# Mutations in a nanobody designed against a Rhizobium RelE/ParE family toxin

Target, a type II toxin-antitoxin system toxin from an unclassified Rhizobium: MKVVLTLKAASDLRAINDYISLTDPNAALSIVRRLRASMRALGDMPERFSVLPGYEETGLRRRVEGNHLIIYEISLGRVYIVHVVHGASDLEALLRGRGREQPSDGG

Starting nanobody (VHH), the binder: QVQLVESGGALVQPGGSLRLSCAASGFTVGLVLMRWYRQAPGKEREWVAGMVPDDDETSYEDSVKGRFTISRDDARNTVYLQMNSLKPEDTAVYYCNVLDYPLYWGQGTQVTVSS

Predicted starting complex, target first:
Amino acid sequence: MKVVLTLKAASDLRAINDYISLTDPNAALSIVRRLRASMRALGDMPERFSVLPGYEETGLRRRVEGNHLIIYEISLGRVYIVHVVHGASDLEALLRGRGREQPSDGG
Amino acid sequence: QVQLVESGGALVQPGGSLRLSCAASGFTVGLVLMRWYRQAPGKEREWVAGMVPDDDETSYEDSVKGRFTISRDDARNTVYLQMNSLKPEDTAVYYCNVLDYPLYWGQGTQVTVSS
């Protein structure tokens, strides 16, 4: 199944890279590479990861990668990466378009 | 900052047509997955149509295929739902929605199909 990175998720990845790169560019590269690999792997059996707890009716799912959550949805025959957030983020605010994005945001 | 404002809902007779509009701000409609939902009284909100940003591929719920068409106007940052051959079962409040902010819902616009 095709995996598509939304503009929001692409911005999230840039923000993660930029934030970590301030202190450790090699760690930033490693973390972003792992996140991208986890995203690409969702094209295979994308329903194998849990629905997002508390948002079951939305169809949103999550995949944990290190300290980050990959929030995605299967829609229109594709896997859409909706957000990439730190596990402590306020997901509801972000998903409603009202919250402050995580420190590594690209918005 | 994200805002979606639906309009164009009206009372129409069966077989009639309407075009709904969804004016968006806070993001660019042509760069995101836009979709329409509807909610009839006493029912859950259901998906109606969607438009993929990359190649403008469209998809529709089975009961509206061939009657409804999703489209966009990038200059006005607006998405449309053209509804033809309307039936009483199309009566609902219609909402647009963007995948990037999937929990954001506007006020919706009421469509009533009645003889």
């Amino acid at each position: 199944m095709k995996v598509v990175l939304t503009l929001k998720a692409a911005s999230d990845l840039r923000a993660i890279n930029d934030y970590i790169s301030l202190t450790d560019p090699n760690a930033a590269l490693s973390i972003v590479r792992r996140l991208r690999a986890s995203m690409r792997a969702l094209g295979d059996m994308p329903e194998r990861f849990s629905v997002l707890p508390g948002y079951e009716e939305t169809g949103l799912r999550r995949r944990v990668e290190g300290n980050h959550l990959i929030i995605y949805e299967i829609s229109l025959g594709r896997v859409y990466i909706v957000h990439v957030v730190h596990g402590a983020s306020d997901l509801e605010a972000l998903l409603r378009g009202r919250g402050r994005e995580q420190p590594s945001d690209g918005g | 900052q994200v805002q979606l404002v639906e309009s164009g809902g009206a009372l129409v007779q069966p077989g009639g047509s309407l075009r709904l509009s969804c004016a968006a701000s806070g993001f660019t409609v042509g760069l995101v997955l836009m979709r329409w939902y509807r909610q009839a009284p006493g029912k859950e909100r259901e998906w109606v149509a969607g438009m993929v940003p990359d190649d403008d591929e469209t998809s529709y719920e089975d009961s509206v295929k061939g009657r409804f068409t999703i489209s966009r106007d990038d200059a006005r940052n607006t998405v449309y739902l053209q509804m033809n051959s309307l039936k009483p079962e199309d009566t609902a409040v219609y909402y647009c929605n963007v995948l990037d902010y999937p929990l954001y819902w506007g006020q919706g616009t009421q469509v009533t199909v009645s003889s």

In the starting complex, binder CDR1 and CDR2 lay mainly against the target's E73, L76, R78 and Y80, while CDR3 reached from its K8 and V82 to L95, R96 and G97. Numbering is sequential along each chain, and all mutations are the binder's. Every structure and binding effect described here was computed, not measured.

## 1. D54->E + L103->A

D54 in CDR2 grazed target K2. L103 in CDR3 packed against target Y55, L95 and R96, its backbone hydrogen-bonding to the last two. The pair was expected to weaken the complex. No reliable pose emerged, possibly because alanine removed much of the leucine's hydrophobic surface.

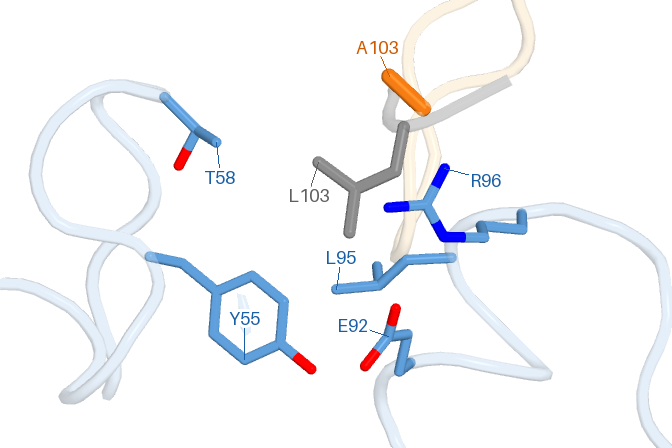
L103->A overlaid on the earlier pose near target Y55, L95 and R96, with the old side chain gray, the new orange and target residues blue. These views use one predicted model apiece and draw its polar contacts as dashes; a bond that most other predictions lack is treated as absent in the text.

## 2. Y101->S + P102->G

In CDR3, Y101 rested on target G97, and P102 on target L60 and L95. The variant was predicted to engage the target less strongly than the running best. Its placement was uncertain, and losing both rings may have reduced packing and loosened the loop.

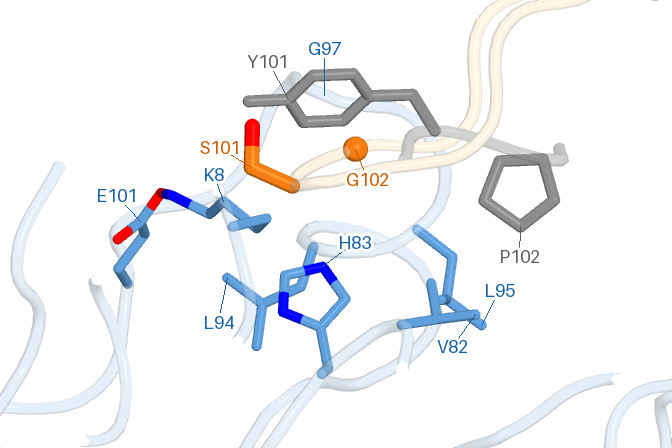
Y101->S + P102->G overlaid on the earlier pose near target L95 and G97.

## 3. V52->I + Y101->S

V52 in CDR2 contacted target L76 and R78, and Y101 met target G97. If adopted, these mutations were predicted to hold the target more weakly. No dependable pose resulted, and suspicion fell on the serine shared with variant 2.

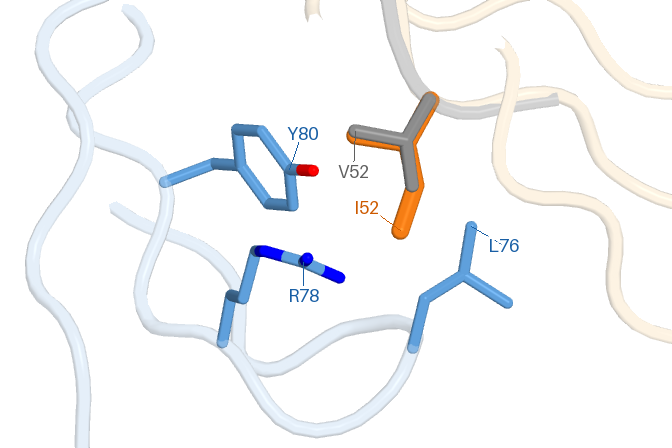
V52->I overlaid on the earlier pose near target L76, R78 and Y80.

## 4. V52->G + Y101->D

The same contacts, with target L76, R78 and G97, were at stake. Bearing these substitutions, the binder had lower predicted affinity. The pose was unresolved. Glycine offers no side chain for packing, and aspartate is probably a poor substitute for an aromatic face.

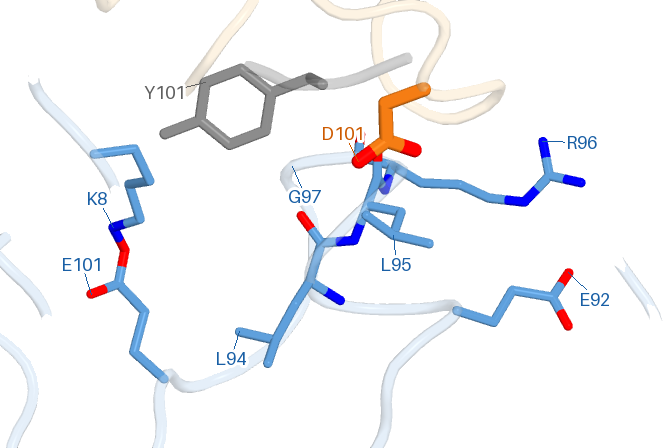
Y101->D overlaid on the earlier pose near target R96 and G97.

## 5. R35->F + L103->F

R35 in CDR1 formed a salt bridge with target E73, while L103 lay against target Y55, L95 and R96. This combination hurt predicted binding. It could not be placed reliably, and either the lost charge or crowding at 103 could have been responsible.

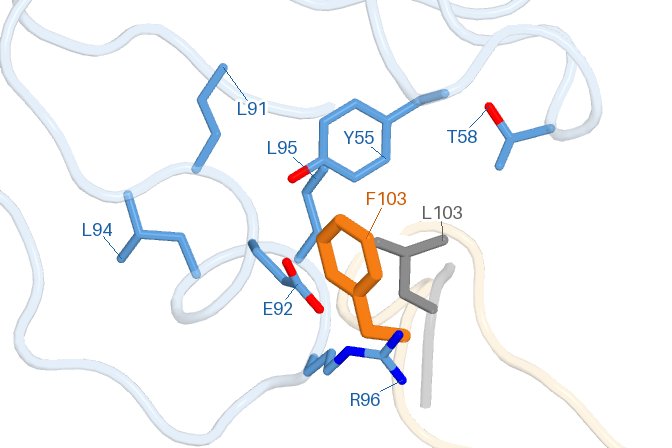
L103->F overlaid on the earlier pose near target Y55, L95 and R96.

## 6. V52->I + Y101->F

V52 again started on target L76 and R78, and Y101 on target G97. For this pair, binding was expected to hold about level. I52 kept both contacts, and F101 touched target R96 as well as G97. The tyrosine hydroxyl therefore seemed dispensable, and the tolerated isoleucine pointed to serine as the liability in variant 3.

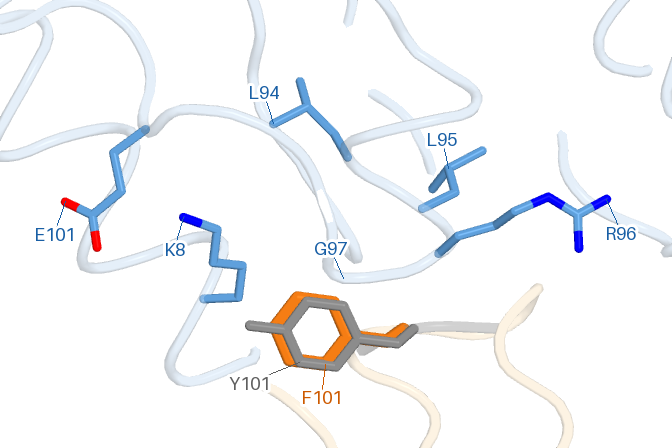
Y101->F near target R96 and G97.

## 7. Y104->W

Y104 in CDR3 leaned on target R96. The mutation was expected to leave the complex about as stable. W104 met the same arginine, and its larger ring found no additional partner.

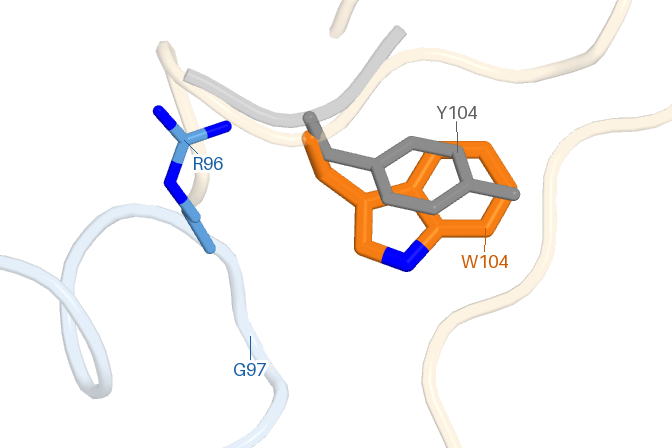
Y104->W near target R96 and G97.

## 8. L33->N + D100->E

L33 in CDR1 packed against target L76 and Y80, and D100 in CDR3 against target K8. The variant was predicted to engage the target far more strongly, and replaced the starting design as the running best.

N33 only brushed target T6 and Y80. E100 kept target K8, reached V82 and hydrogen-bonded through its backbone to H83. Binder Q1 gained contact with target R98, and binder V2 packed on target G97 with a backbone hydrogen bond. Binder V52 lost its contacts, and binder D55 its salt bridge to target R78. The longer glutamate may have helped reseat the binder, but neither mutation was tested alone.

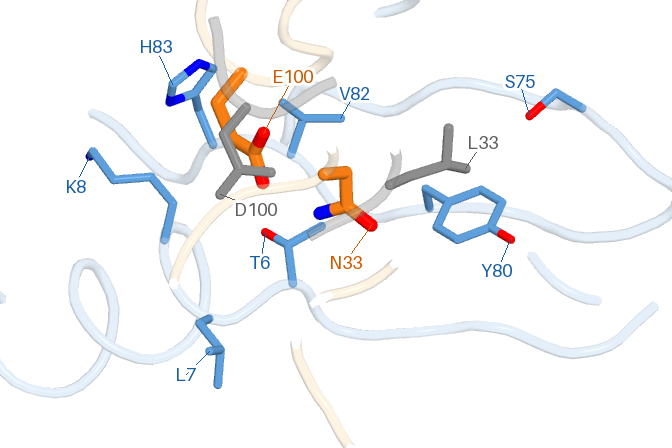
L33->N + D100->E near target T6, K8, Y80, V82 and H83.

## 9. R35->T + L99->Y

R35 paired with target E73, and L99 in CDR3 sat against target E73, Y80 and V82. With these changes, the predicted hold on the target was much weaker. No trustworthy pose was found. Threonine, like phenylalanine earlier, could not preserve the salt bridge, and tyrosine may have been too bulky at 99.

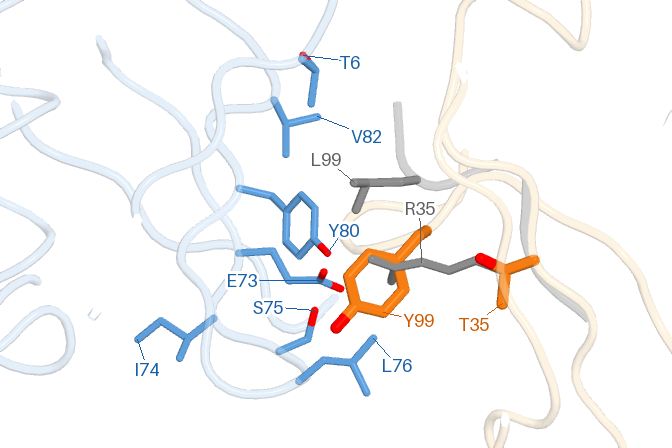
R35->T + L99->Y overlaid on the earlier pose near target E73, Y80 and V82.

## 10. L31->W + Y101->F

L31 in CDR1 now only skimmed target L7, and Y101 still rested on target G97. Carrying both substitutions, the binder had essentially unchanged predicted affinity. W31 packed more fully on target L7 without evident benefit, and F101 again preserved the contact with target G97.

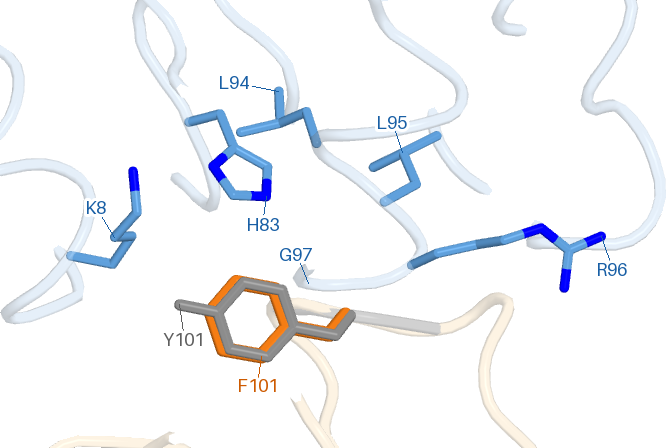
Y101->F near target L95, R96 and G97.

## 11. N33->T + P102->E

N33 lightly touched target T6 and Y80, while P102 now lay against target T58 and L95. This pair hurt predicted binding severely. The pose was uncertain, plausibly because a flexible, charged residue had replaced proline at a largely nonpolar contact, although T33 may have contributed.

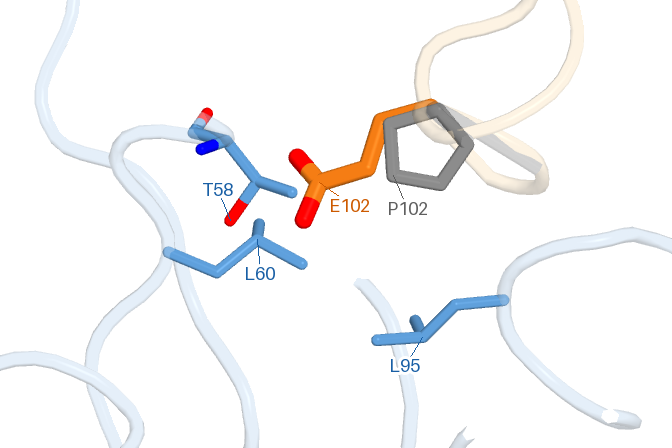
P102->E overlaid on the earlier pose near target T58, L60 and L95.

## 12. L31->D + P102->G

L31 grazed target L7, and P102 contacted target T58 and L95. Binding was expected to fall sharply. No reliable pose emerged. As in variant 2, glycine may have left CDR3 too flexible, and aspartate would be a poor neighbor for the target's leucine.

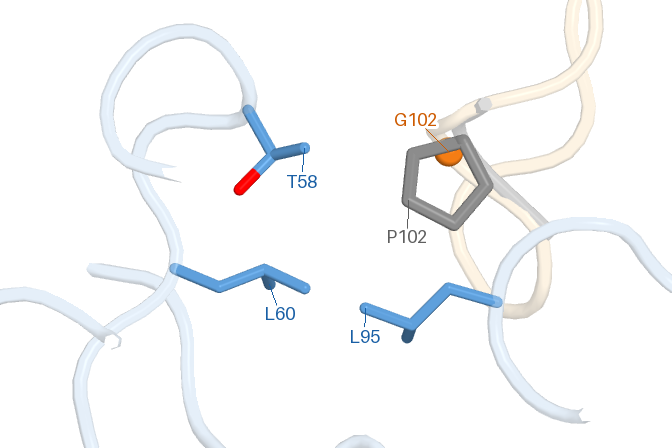
P102->G overlaid on the earlier pose near target T58, L60 and L95.

## 13. P53->Y

P53 in CDR2 packed against target L7. The mutation was expected to weaken the complex. Y53 nevertheless kept that contact and hydrogen-bonded to the backbone of target L5. Binder V52 met target Y80, while binder D55 and Y104 regained target R78 and R96, respectively. These added contacts did not explain the decline.

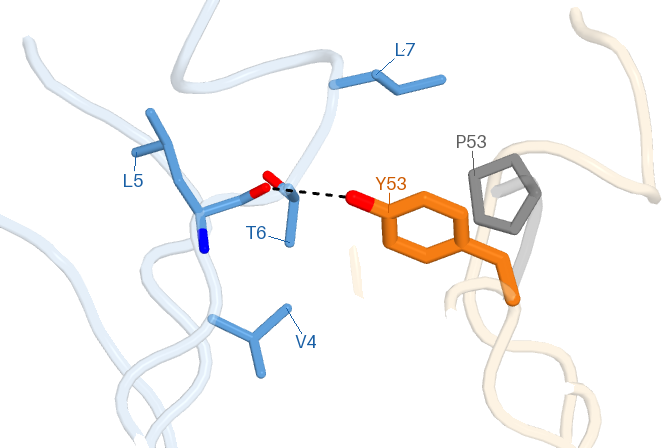
P53->Y near target L5 and L7.

## 14. S59->Q

S59 in CDR2 made only glancing contact with target L76. The variant was predicted to engage the target more strongly, and became the running best. Q59 packed on target L76 and hydrogen-bonded to Y80, suggesting that its longer side chain spanned a gap that serine could not. Binder R35 also gained a hydrogen bond to target S75, while binder Q1 lost target R98.

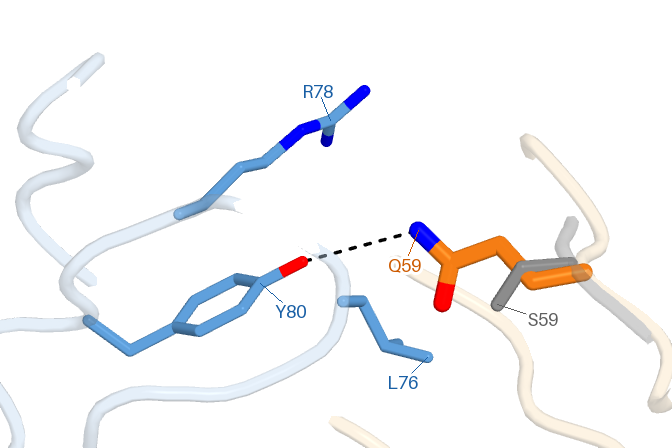
S59->Q near target L76, R78 and Y80.

## 15. P53->S + D54->G

P53 rested on target L7, and D54 had no persistent target contact. With this pair, the target was predicted to be held more tightly, and both mutations were carried forward. S53 retained target L7, which G54 just brushed. The contacts changed too little to explain the gain, though smaller, more flexible residues may have let CDR2 settle.

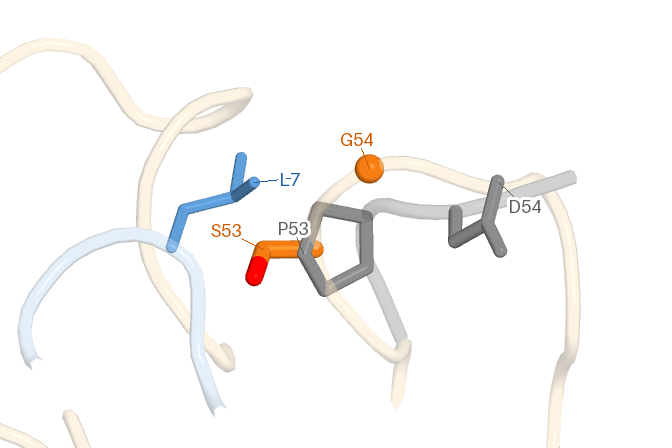
P53->S + D54->G near target L7.

## 16. E100->R + P102->V

E100 contacted target K8, V82 and H83, and P102 met target T58 and L95. Bearing these substitutions, the binder had much lower predicted affinity. Its placement was unresolved. Arginine may have been repelled by target K8, and valine, although nonpolar, lacks proline's backbone constraint.

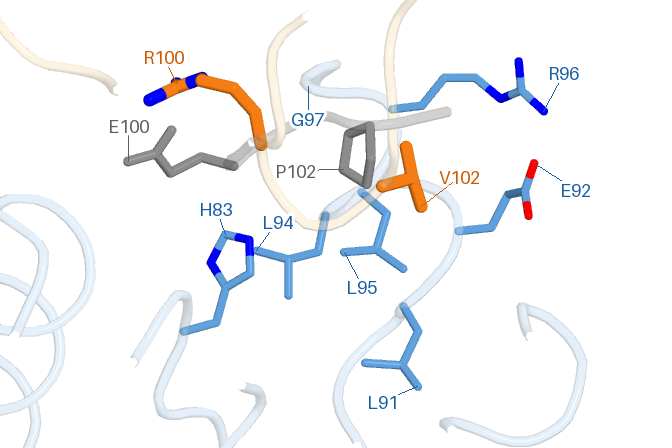
E100->R + P102->V overlaid on the earlier pose near target H83 and L95.

## 17. Q59->Y + Y101->Q

Q59 packed on target L76 and hydrogen-bonded to Y80, while Y101 lay on target G97. The pair greatly impaired predicted binding. No dependable pose resulted. Loss of the ring at 101 had accompanied every earlier decline involving that position, but tyrosine may also have fitted poorly at 59.

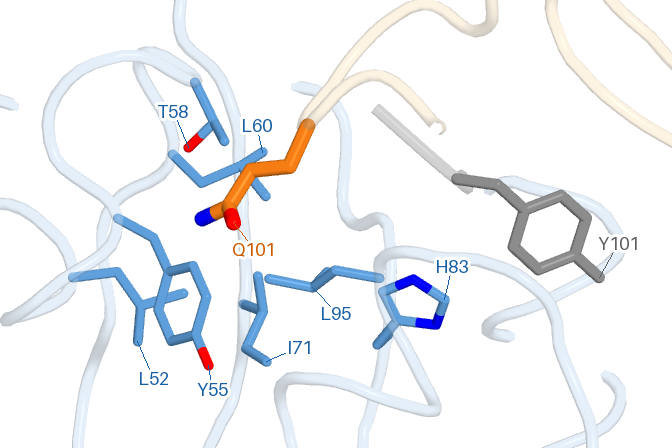
Y101->Q overlaid on the earlier pose near target H83 and L95.

## Final design

Variant 15 was the best overall, carrying L33->N + P53->S + D54->G + S59->Q + D100->E. Its interface was modelled with confidence, and its predicted binding was far stronger than that of the starting design.

Final sequence: QVQLVESGGALVQPGGSLRLSCAASGFTVGLVNMRWYRQAPGKEREWVAGMVSGDDETQYEDSVKGRFTISRDDARNTVYLQMNSLKPEDTAVYYCNVLEYPLYWGQGTQVTVSS

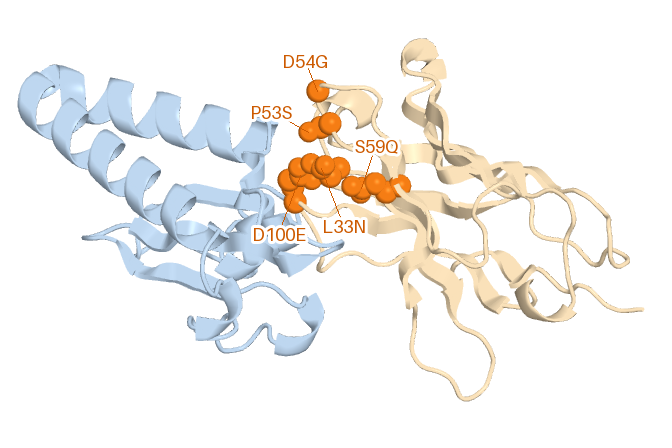
The final complex, with the target pale blue, the binder pale orange and side chains differing from the start as orange spheres.

## What the target wants from a binder

The predictions favored a CDR3 that combined nonpolar packing with backbone hydrogen bonds. This meant leucine at 99 against target Y80 and V82, glutamate at 100 beside target K8, and tyrosine or phenylalanine at 101 over target G97. It also meant proline at 102 and leucine at 103, both against target L95.

Elsewhere, the favored design paired binder R35 with target E73 and binder E57 with target R78. Binder W47 and Q59 covered target L76, with the glutamine also hydrogen-bonding to target Y80, and binder V2 met the backbone of target G97. Asparagine at 33 and the small serine-glycine pair at 53 and 54 accompanied predicted gains, whereas larger aromatics at 31 and 104 brought no evident benefit.

The predictions disfavored tyrosine at 53, nonaromatic polar residues at 101, positive charge at 100, and the replacements tried for R35, L99, P102 and L103. Except for tyrosine at 53, these cautions came from paired mutations, so their individual costs remained inferences.